# Mutating a minibinder against an anti-sigma factor antagonist from Eubacteriales

Target sequence: MLELQTIVKGTDRMIELIGELDIATVDKFKTSVEEARQGATALILNMEKLSFVDSTGVGGLLNVIKSLKNDNIDVKIRNLSAEVYEVFDLLGLPMLLGREVFEQRE

Starting binder sequence: NNFFISEAELEALLEKYSIEELKKLAQSFLEAFVSDDDSKWKEFLELLRKYMPDIYEKFEKSDDDDDEDRRLSLAAFLDAIIQAIRLKRARERQ

Here is the predicted structure of the unmutated complex.
Amino acid sequence: MLELQTIVKGTDRMIELIGELDIATVDKFKTSVEEARQGATALILNMEKLSFVDSTGVGGLLNVIKSLKNDNIDVKIRNLSAEVYEVFDLLGLPMLLGREVFEQRE
Amino acid sequence: NNFFISEAELEALLEKYSIEELKKLAQSFLEAFVSDDDSKWKEFLELLRKYMPDIYEKFEKSDDDDDEDRRLSLAAFLDAIIQAIRLKRARERQ
Repeated sequence: MLELQTIVKGTDRMIELIGELDIATVDKFKTSVEEARQGATALILNMEKLSFVDSTGVGGLLNVIKSLKNDNIDVKIRNLSAEVYEVFDLLGLPMLLGREVFEQRE
Repeated sequence: NNFFISEAELEALLEKYSIEELKKLAQSFLEAFVSDDDSKWKEFLELLRKYMPDIYEKFEKSDDDDDEDRRLSLAAFLDAIIQAIRLKRARERQ
């Protein structure tokens, strides 16, 4: 189960991810990003309430972030739990996406 | 559904293979899965066969008609390995 809440402030967007990002929910995530990115120059993925991510969820996230960067939208990930960050680190996401996406201090 | 590997079997595999080998496989899988590129799928499968021939054999015998189902089974297996690594690290920490 994944719920997504988008806060719009001018050209800034913040999407709160609540629940699990996996094969069953990754399409819902992609759709919400496609809606939120319209007119955006910056997009924050707030993962404070993201409890689980698997390899297919990571793949979808990678695809979305690369697409946002290609459109010159500034994308950041915030509030990762240690458990979710460990999955990201194990899969090499900071190297693949650039450490600036995760900020230098979390 | 996940691949039928017990927690004990999974822990034994993790002790046999390095974290670096697992990361290489996982990254190769992610590139193949996202790109939908047959050449990248061949590259991933070659790494899997080289590093984990027992697991490669299981996936080849379990489903021979649908490449998407095979890819999803491999994703479930890699996620089981990630979970086992996290459990191993937590136990070693205390």

Every structure and effect described here is a computational prediction, and none is measured.

## Round 1: L30->T and I82->T

With L30->T and I82->T in the binder, the modelled interaction is essentially unchanged, so the starting design remains the template. In helix 2, L30 lies against the target's V58 and L91; threonine leaves V58, reaches L96 and hydrogen-bonds to the backbone of L91. In helix 5, position 82 shifts from target L91 to L90, and binder R93 gains a salt bridge to target E86. The new polar contacts may offset the loss of hydrophobic bulk.

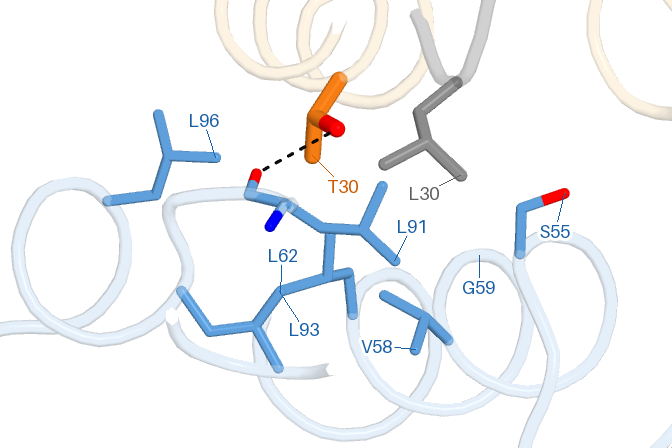
L30->T near target V58, L91 and L96, with the old side chain gray, the new one orange and target residues blue. In every panel, a dashed line is a polar contact in that particular model; the text follows the consensus of the predictions, so the two can differ.

## Round 2: F29->Y and I85->M

F29->Y and I85->M make little predicted difference and are not kept. Neither aromatic residue at binder position 29 holds a lasting contact with the target. Methionine at 85 rests on target L90 as isoleucine does, suggesting that this contact accepts different nonpolar shapes.

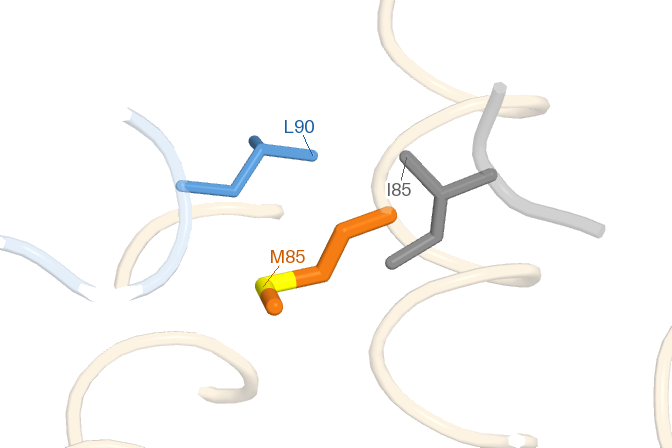
I85->M beside target L90.

## Round 3: L30->K and L72->F

The pair L30->K and L72->F is expected to hurt, and the template stands. Binder L30 ordinarily covers target V58 and L91, while L72 touches target I23. The variant has no reliable placement, so its contacts are unknown. Burying a lysine charge among nonpolar residues is a plausible cost, although the bulkier phenylalanine could also contribute.

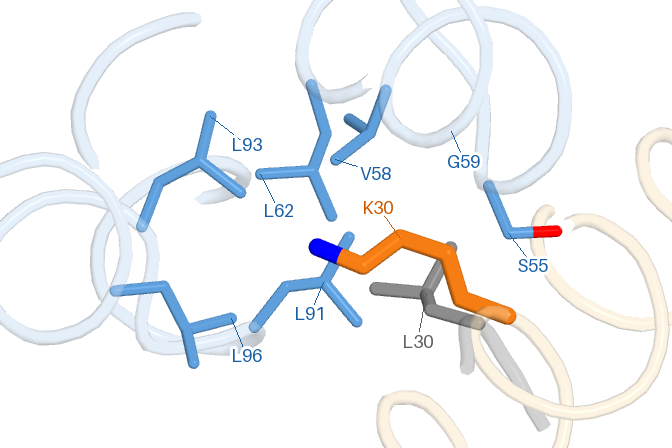
L30->K near target V58, L62 and L91, with the variant superimposed on the template's pose.

## Round 4: Q27->K and L30->D

After Q27->K and L30->D, the modelled interaction gets much weaker, and both are discarded. Binder Q27 has no persistent target contact in this template, whereas L30 occupies the patch at target V58 and L91. The variant's position is again uncertain. Aspartate is costly to strip of water, and rounds 3 and 4 together suggest that either charge suits position 30 poorly, though neither tests it alone.

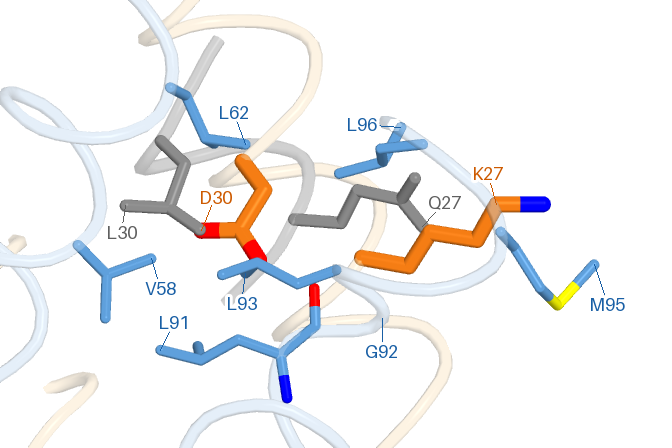
L30->D and Q27->K near target V58, L62, L91 and L96.

## Round 5: K23->E and F33->M

K23->E and F33->M make the modelled interaction much stronger, and this variant becomes the template. Binder position 23 stays against target L90 despite its reversed charge, while position 33 moves from target T56 to S55. Binder Q27 now hydrogen-bonds to the backbone of target L90 and lies against L91, and binder R89 gains a salt bridge to target D89. Binder L72 loses target I23.

Glutamate may favor a better arrangement of the neighboring charges, or flexible methionine may let helix 2 settle differently. Their contributions cannot be separated.

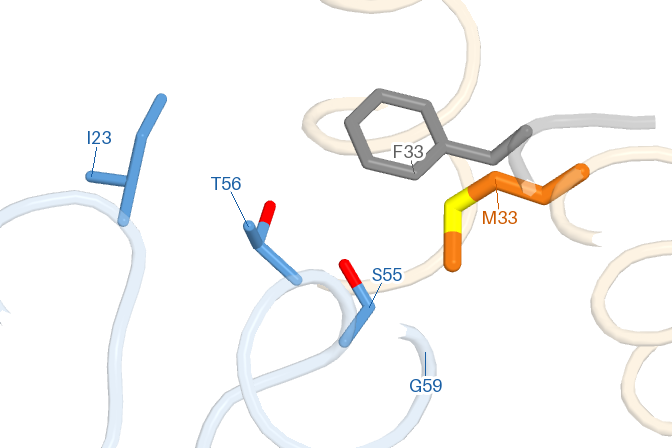
F33->M near target I23, S55, T56 and G59.

## Round 6: L30->Y, R86->T and R89->N

Combining L30->Y, R86->T and R89->N is expected to hurt considerably, so the template is retained. Tyrosine keeps leucine's contacts with target V58, L62 and L91, adds G59, and hydrogen-bonds to the backbones of V58 and G59, although binder V34 loses G59. In helix 5, binder R86 gives up salt bridges to target E83 and E86, and binder R89 gives up its bridge to D89 and its contact with L90. The short, neutral replacements hold no target contact. Lost charge pairing is the likeliest explanation, but tyrosine's own effect is unresolved.

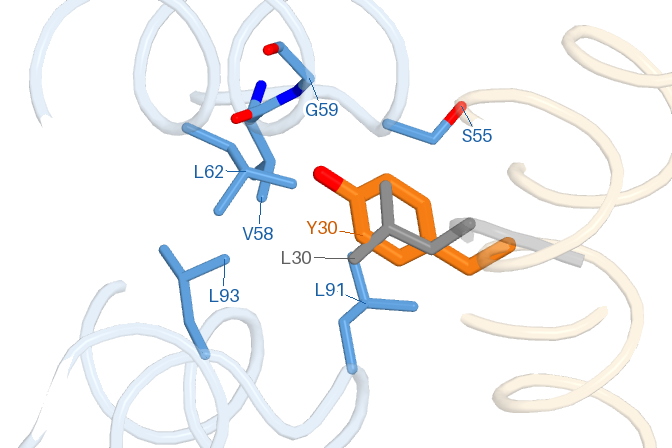
L30->Y among target V58, G59, L62 and L91.

## Round 7: F29->A and W41->L

With F29->A and W41->L, the modelled interaction gets stronger, and both mutations enter the template. Neither binder position, in helices 2 and 3 respectively, has a steady target contact before or after. Elsewhere, binder L78 gains target L91, while binder Q27 loses G92 and binder R89 loses L90. Removing two large aromatic groups may adjust how the binder's helices fit together, but the contacts do not establish a cause.

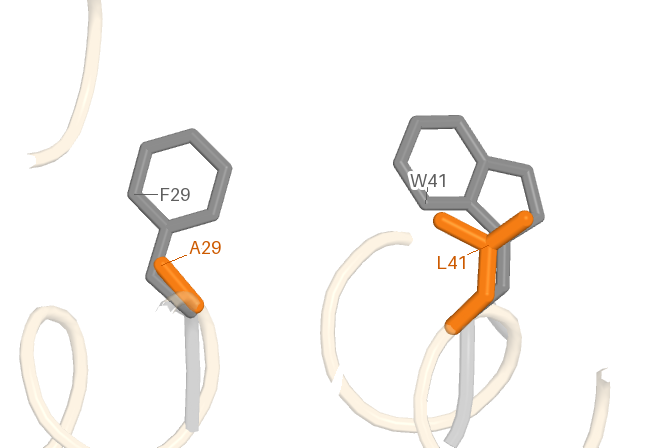
F29->A and W41->L, with no target residue near enough to be drawn.

## Round 8: Q27->L and R89->Y

Q27->L and R89->Y greatly weaken the modelled interaction and are dropped. Binder Q27 hydrogen-bonds to the backbone of target L90 and rests on L91; leucine cannot make that bond and only grazes L91. Tyrosine at 89 forfeits the salt bridges to target E86 and D89, and binder D79 also loses its packing against target S55. Both mutations remove specific polar pairings, so either could account for the decline.

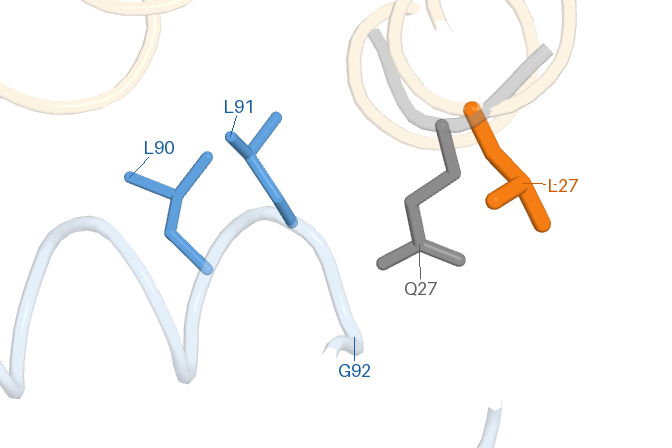
Q27->L beside target L90, L91 and G92.

## Round 9: R86->S and R89->Y

A large loss in predicted binding follows R86->S and R89->Y, and the template stays. Together, these binder arginines bridge to target E83, E86 and D89, whereas neither serine nor tyrosine keeps a regular contact. With no accompanying change in helix 2, this round gives the clearest evidence that the target's acidic patch favors positive partners, though it cannot rank the two arginines.

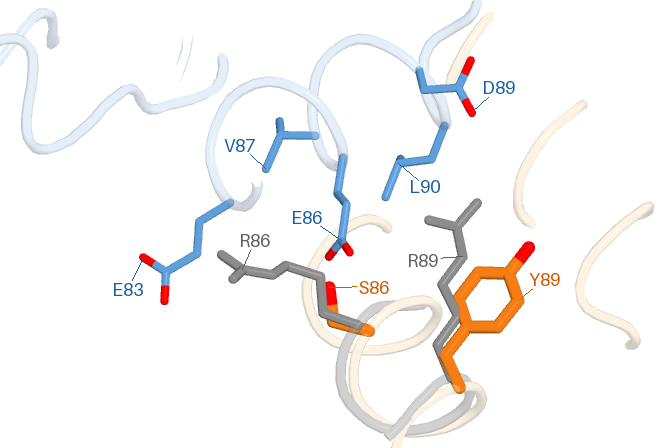
R86->S and R89->Y facing target E83, E86 and D89.

## Round 10: A26->V, Q27->T and M33->V

The modelled interaction gets far weaker with A26->V, Q27->T and M33->V, and none is adopted. Valine at 26 packs against target L91, which alanine only brushes. Threonine at 27 contacts target L96 but lacks glutamine's hydrogen bond to L90, and valine at 33 loses target S55. Binder L30 also leaves target L62, and binder I82 leaves V87 and L90, while binder R86 gains V87. Three β-branched residues, which generally suit helices poorly, may distort helix 2 and disturb the surrounding packing.

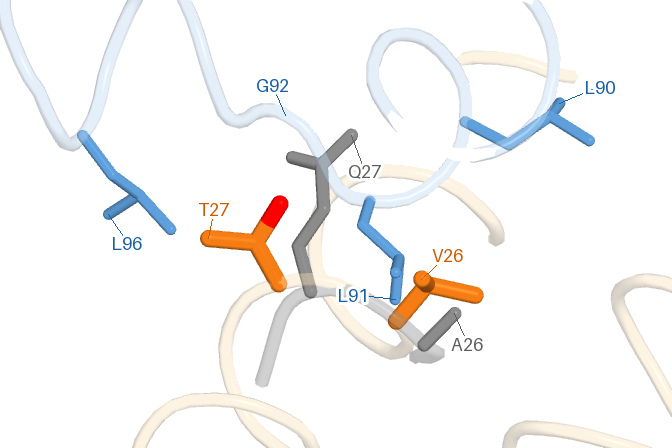
Q27->T and A26->V near target L90, L91, G92 and L96.

## Round 11: A8->E and I85->V

A8->E and I85->V leave predicted binding about where it is, and the template is unchanged. Binder position 8, in helix 1, engages no target residue in either form. Valine at 85 still meets target L90, although binder L78 loses L91. As in round 2, position 85 appears tolerant of different hydrophobic side chains.

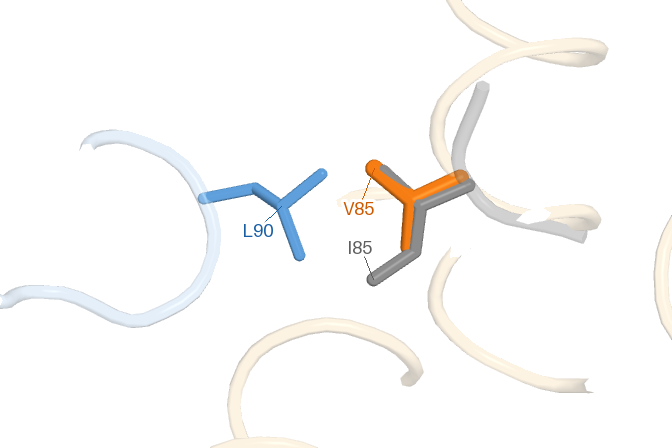
I85->V beside target L90.

## Round 12: M33->L, V34->N and D79->F

Introducing M33->L, V34->N and D79->F is expected to hurt severely, and all three are set aside. In the template, binder M33 touches target S55, V34 covers target G59 and L62, and D79 hydrogen-bonds to both the side chain and backbone of S55. No dependable pose emerges for the variant. Phenylalanine would relieve the like-charge proximity to target D54 but cannot reproduce those hydrogen bonds, and asparagine puts a polar group on a nonpolar surface. Either change could be responsible.

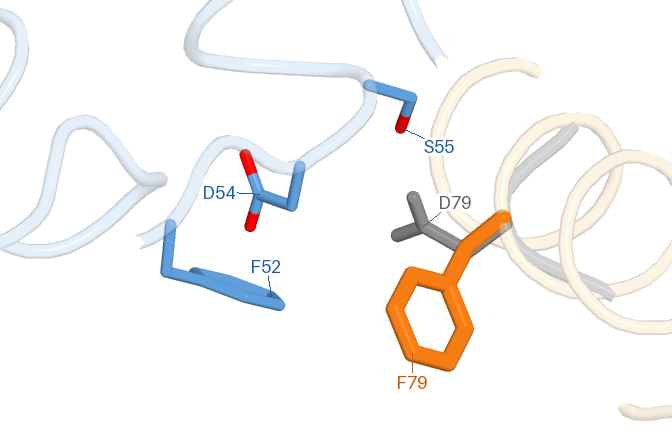
D79->F near target F52, D54 and S55, with the variant overlaid on the template's pose.

## Round 13: E23->K, D79->S and R93->L

E23->K, D79->S and R93->L leave the modelled interaction much weaker and are not carried forward. Binder position 23 remains against target L90, while position 93 loses a marginal contact with target E86. Serine at 79 retains a hydrogen bond to the side chain of target S55 but loses the backbone bond and the packing. Binder M33 also leaves S55, and binder I82 leaves target V87 and L90. Aspartate's hold on S55 may be worth more than avoiding target D54, although the restored lysine complicates this reading.

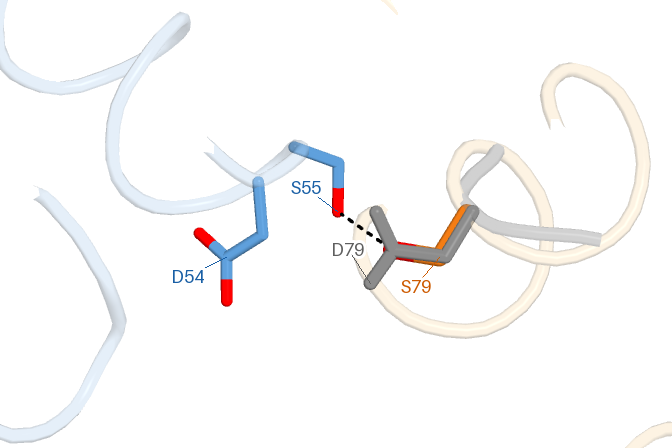
D79->S beside target D54 and S55.

## Round 14: E23->K and R89->K

Predicted binding weakens with E23->K and R89->K, so the template holds. Binder position 23 again keeps target L90. Lysine at 89 preserves the salt bridge to target E86 but not the one to D89, and binder M33 loses target S55. Arginine's broader charged group may span two carboxylates more readily. However, both returns to K23 accompany a decline, so the charge at 23 may matter instead.

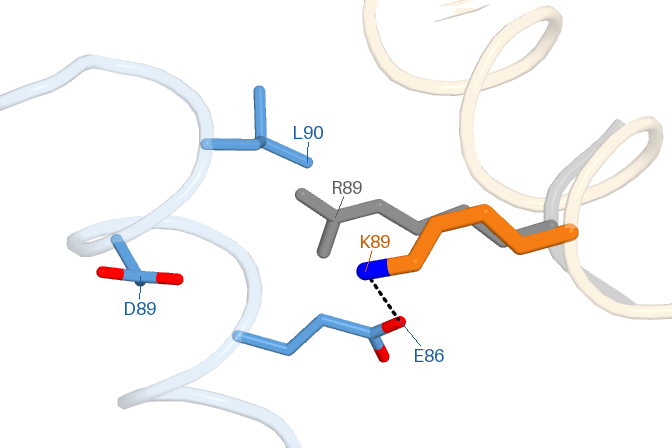
R89->K near target E86, D89 and L90.

## Round 15: L13->M, A76->R and L78->I

Together, L13->M, A76->R and L78->I strengthen the modelled interaction, and the variant becomes the template. Binder positions 13 and 76 have no sustained target contact before or after, and isoleucine at 78 keeps leucine's contacts with target S55 and L91. Binder R86 gains a hydrogen bond to the backbone of target E83. Meanwhile, binder M33 loses S55 and binder R89 loses D89, so neither contact appears essential. A small repositioning of helix 5 is possible, but the contacts do not clearly explain the gain.

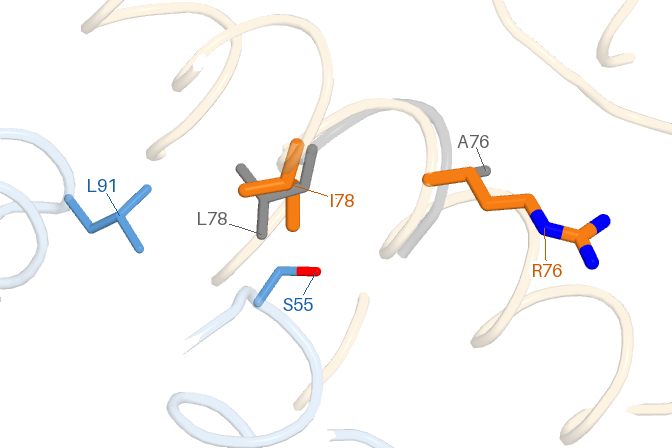
L78->I and A76->R near target S55 and L91.

## Round 16: L10->Y and E92->Q

L10->Y and E92->Q have no clear effect on predicted binding and are not retained. Neither binder position makes a stable target contact in either form. Binder E23 loses target L90 and binder I78 loses L91, which suggests some latitude in these packing contacts.

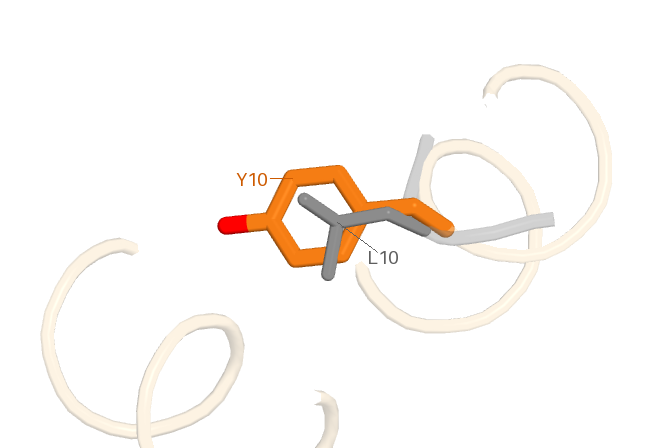
L10->Y, with no target residue close enough to be shown.

## The resulting design

The best design comes from round 15 and carries L13->M, K23->E, F29->A, F33->M, W41->L, A76->R and L78->I. Its interface is confidently modelled, and its predicted binding is much stronger than that of the starting design.

Final binder sequence: NNFFISEAELEAMLEKYSIEELEKLAQSALEAMVSDDDSKLKEFLELLRKYMPDIYEKFEKSDDDDDEDRRLSLARFIDAIIQAIRLKRARERQ

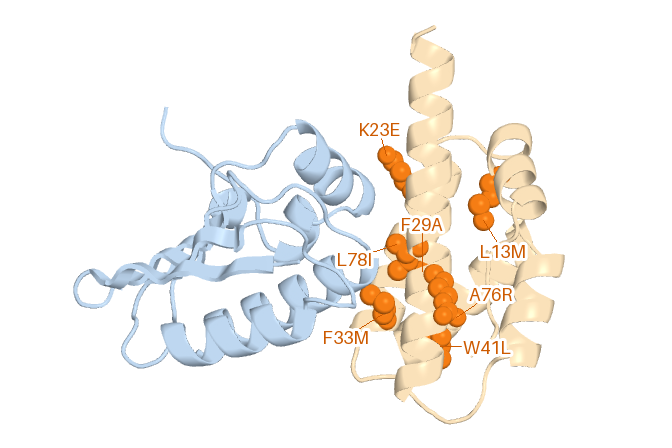
The final complex, with the target pale blue, the binder pale orange and side chains that differ from the start as orange spheres.

## What the predictions favor

The predictions favor hydrophobic cover from binder helices 2 and 5. Binder L30 and V34 cover the target surface at V58, G59 and L62, while I78, I82 and I85 cover V87, L90 and L91. Position 85 also accepts methionine or valine, and threonines at 30 and 82 are tolerated together in the starting design.

Around this core, the favored polar residues are glutamine at binder position 27, bonding to the backbone of target L90, and aspartate at 79, bonding to target S55 despite nearby D54. Arginines at binder positions 86 and 89 pair with target E83 and E86. Glutamate at 23 and methionine at 33 are favored as a pair.

Because every variant combines mutations, these assignments remain inferences. The predictions argue against charge at position 30, against clustering β-branched residues in helix 2, against giving up the hydrogen bonds of Q27 and D79, and above all against replacing the two arginines with neutral side chains.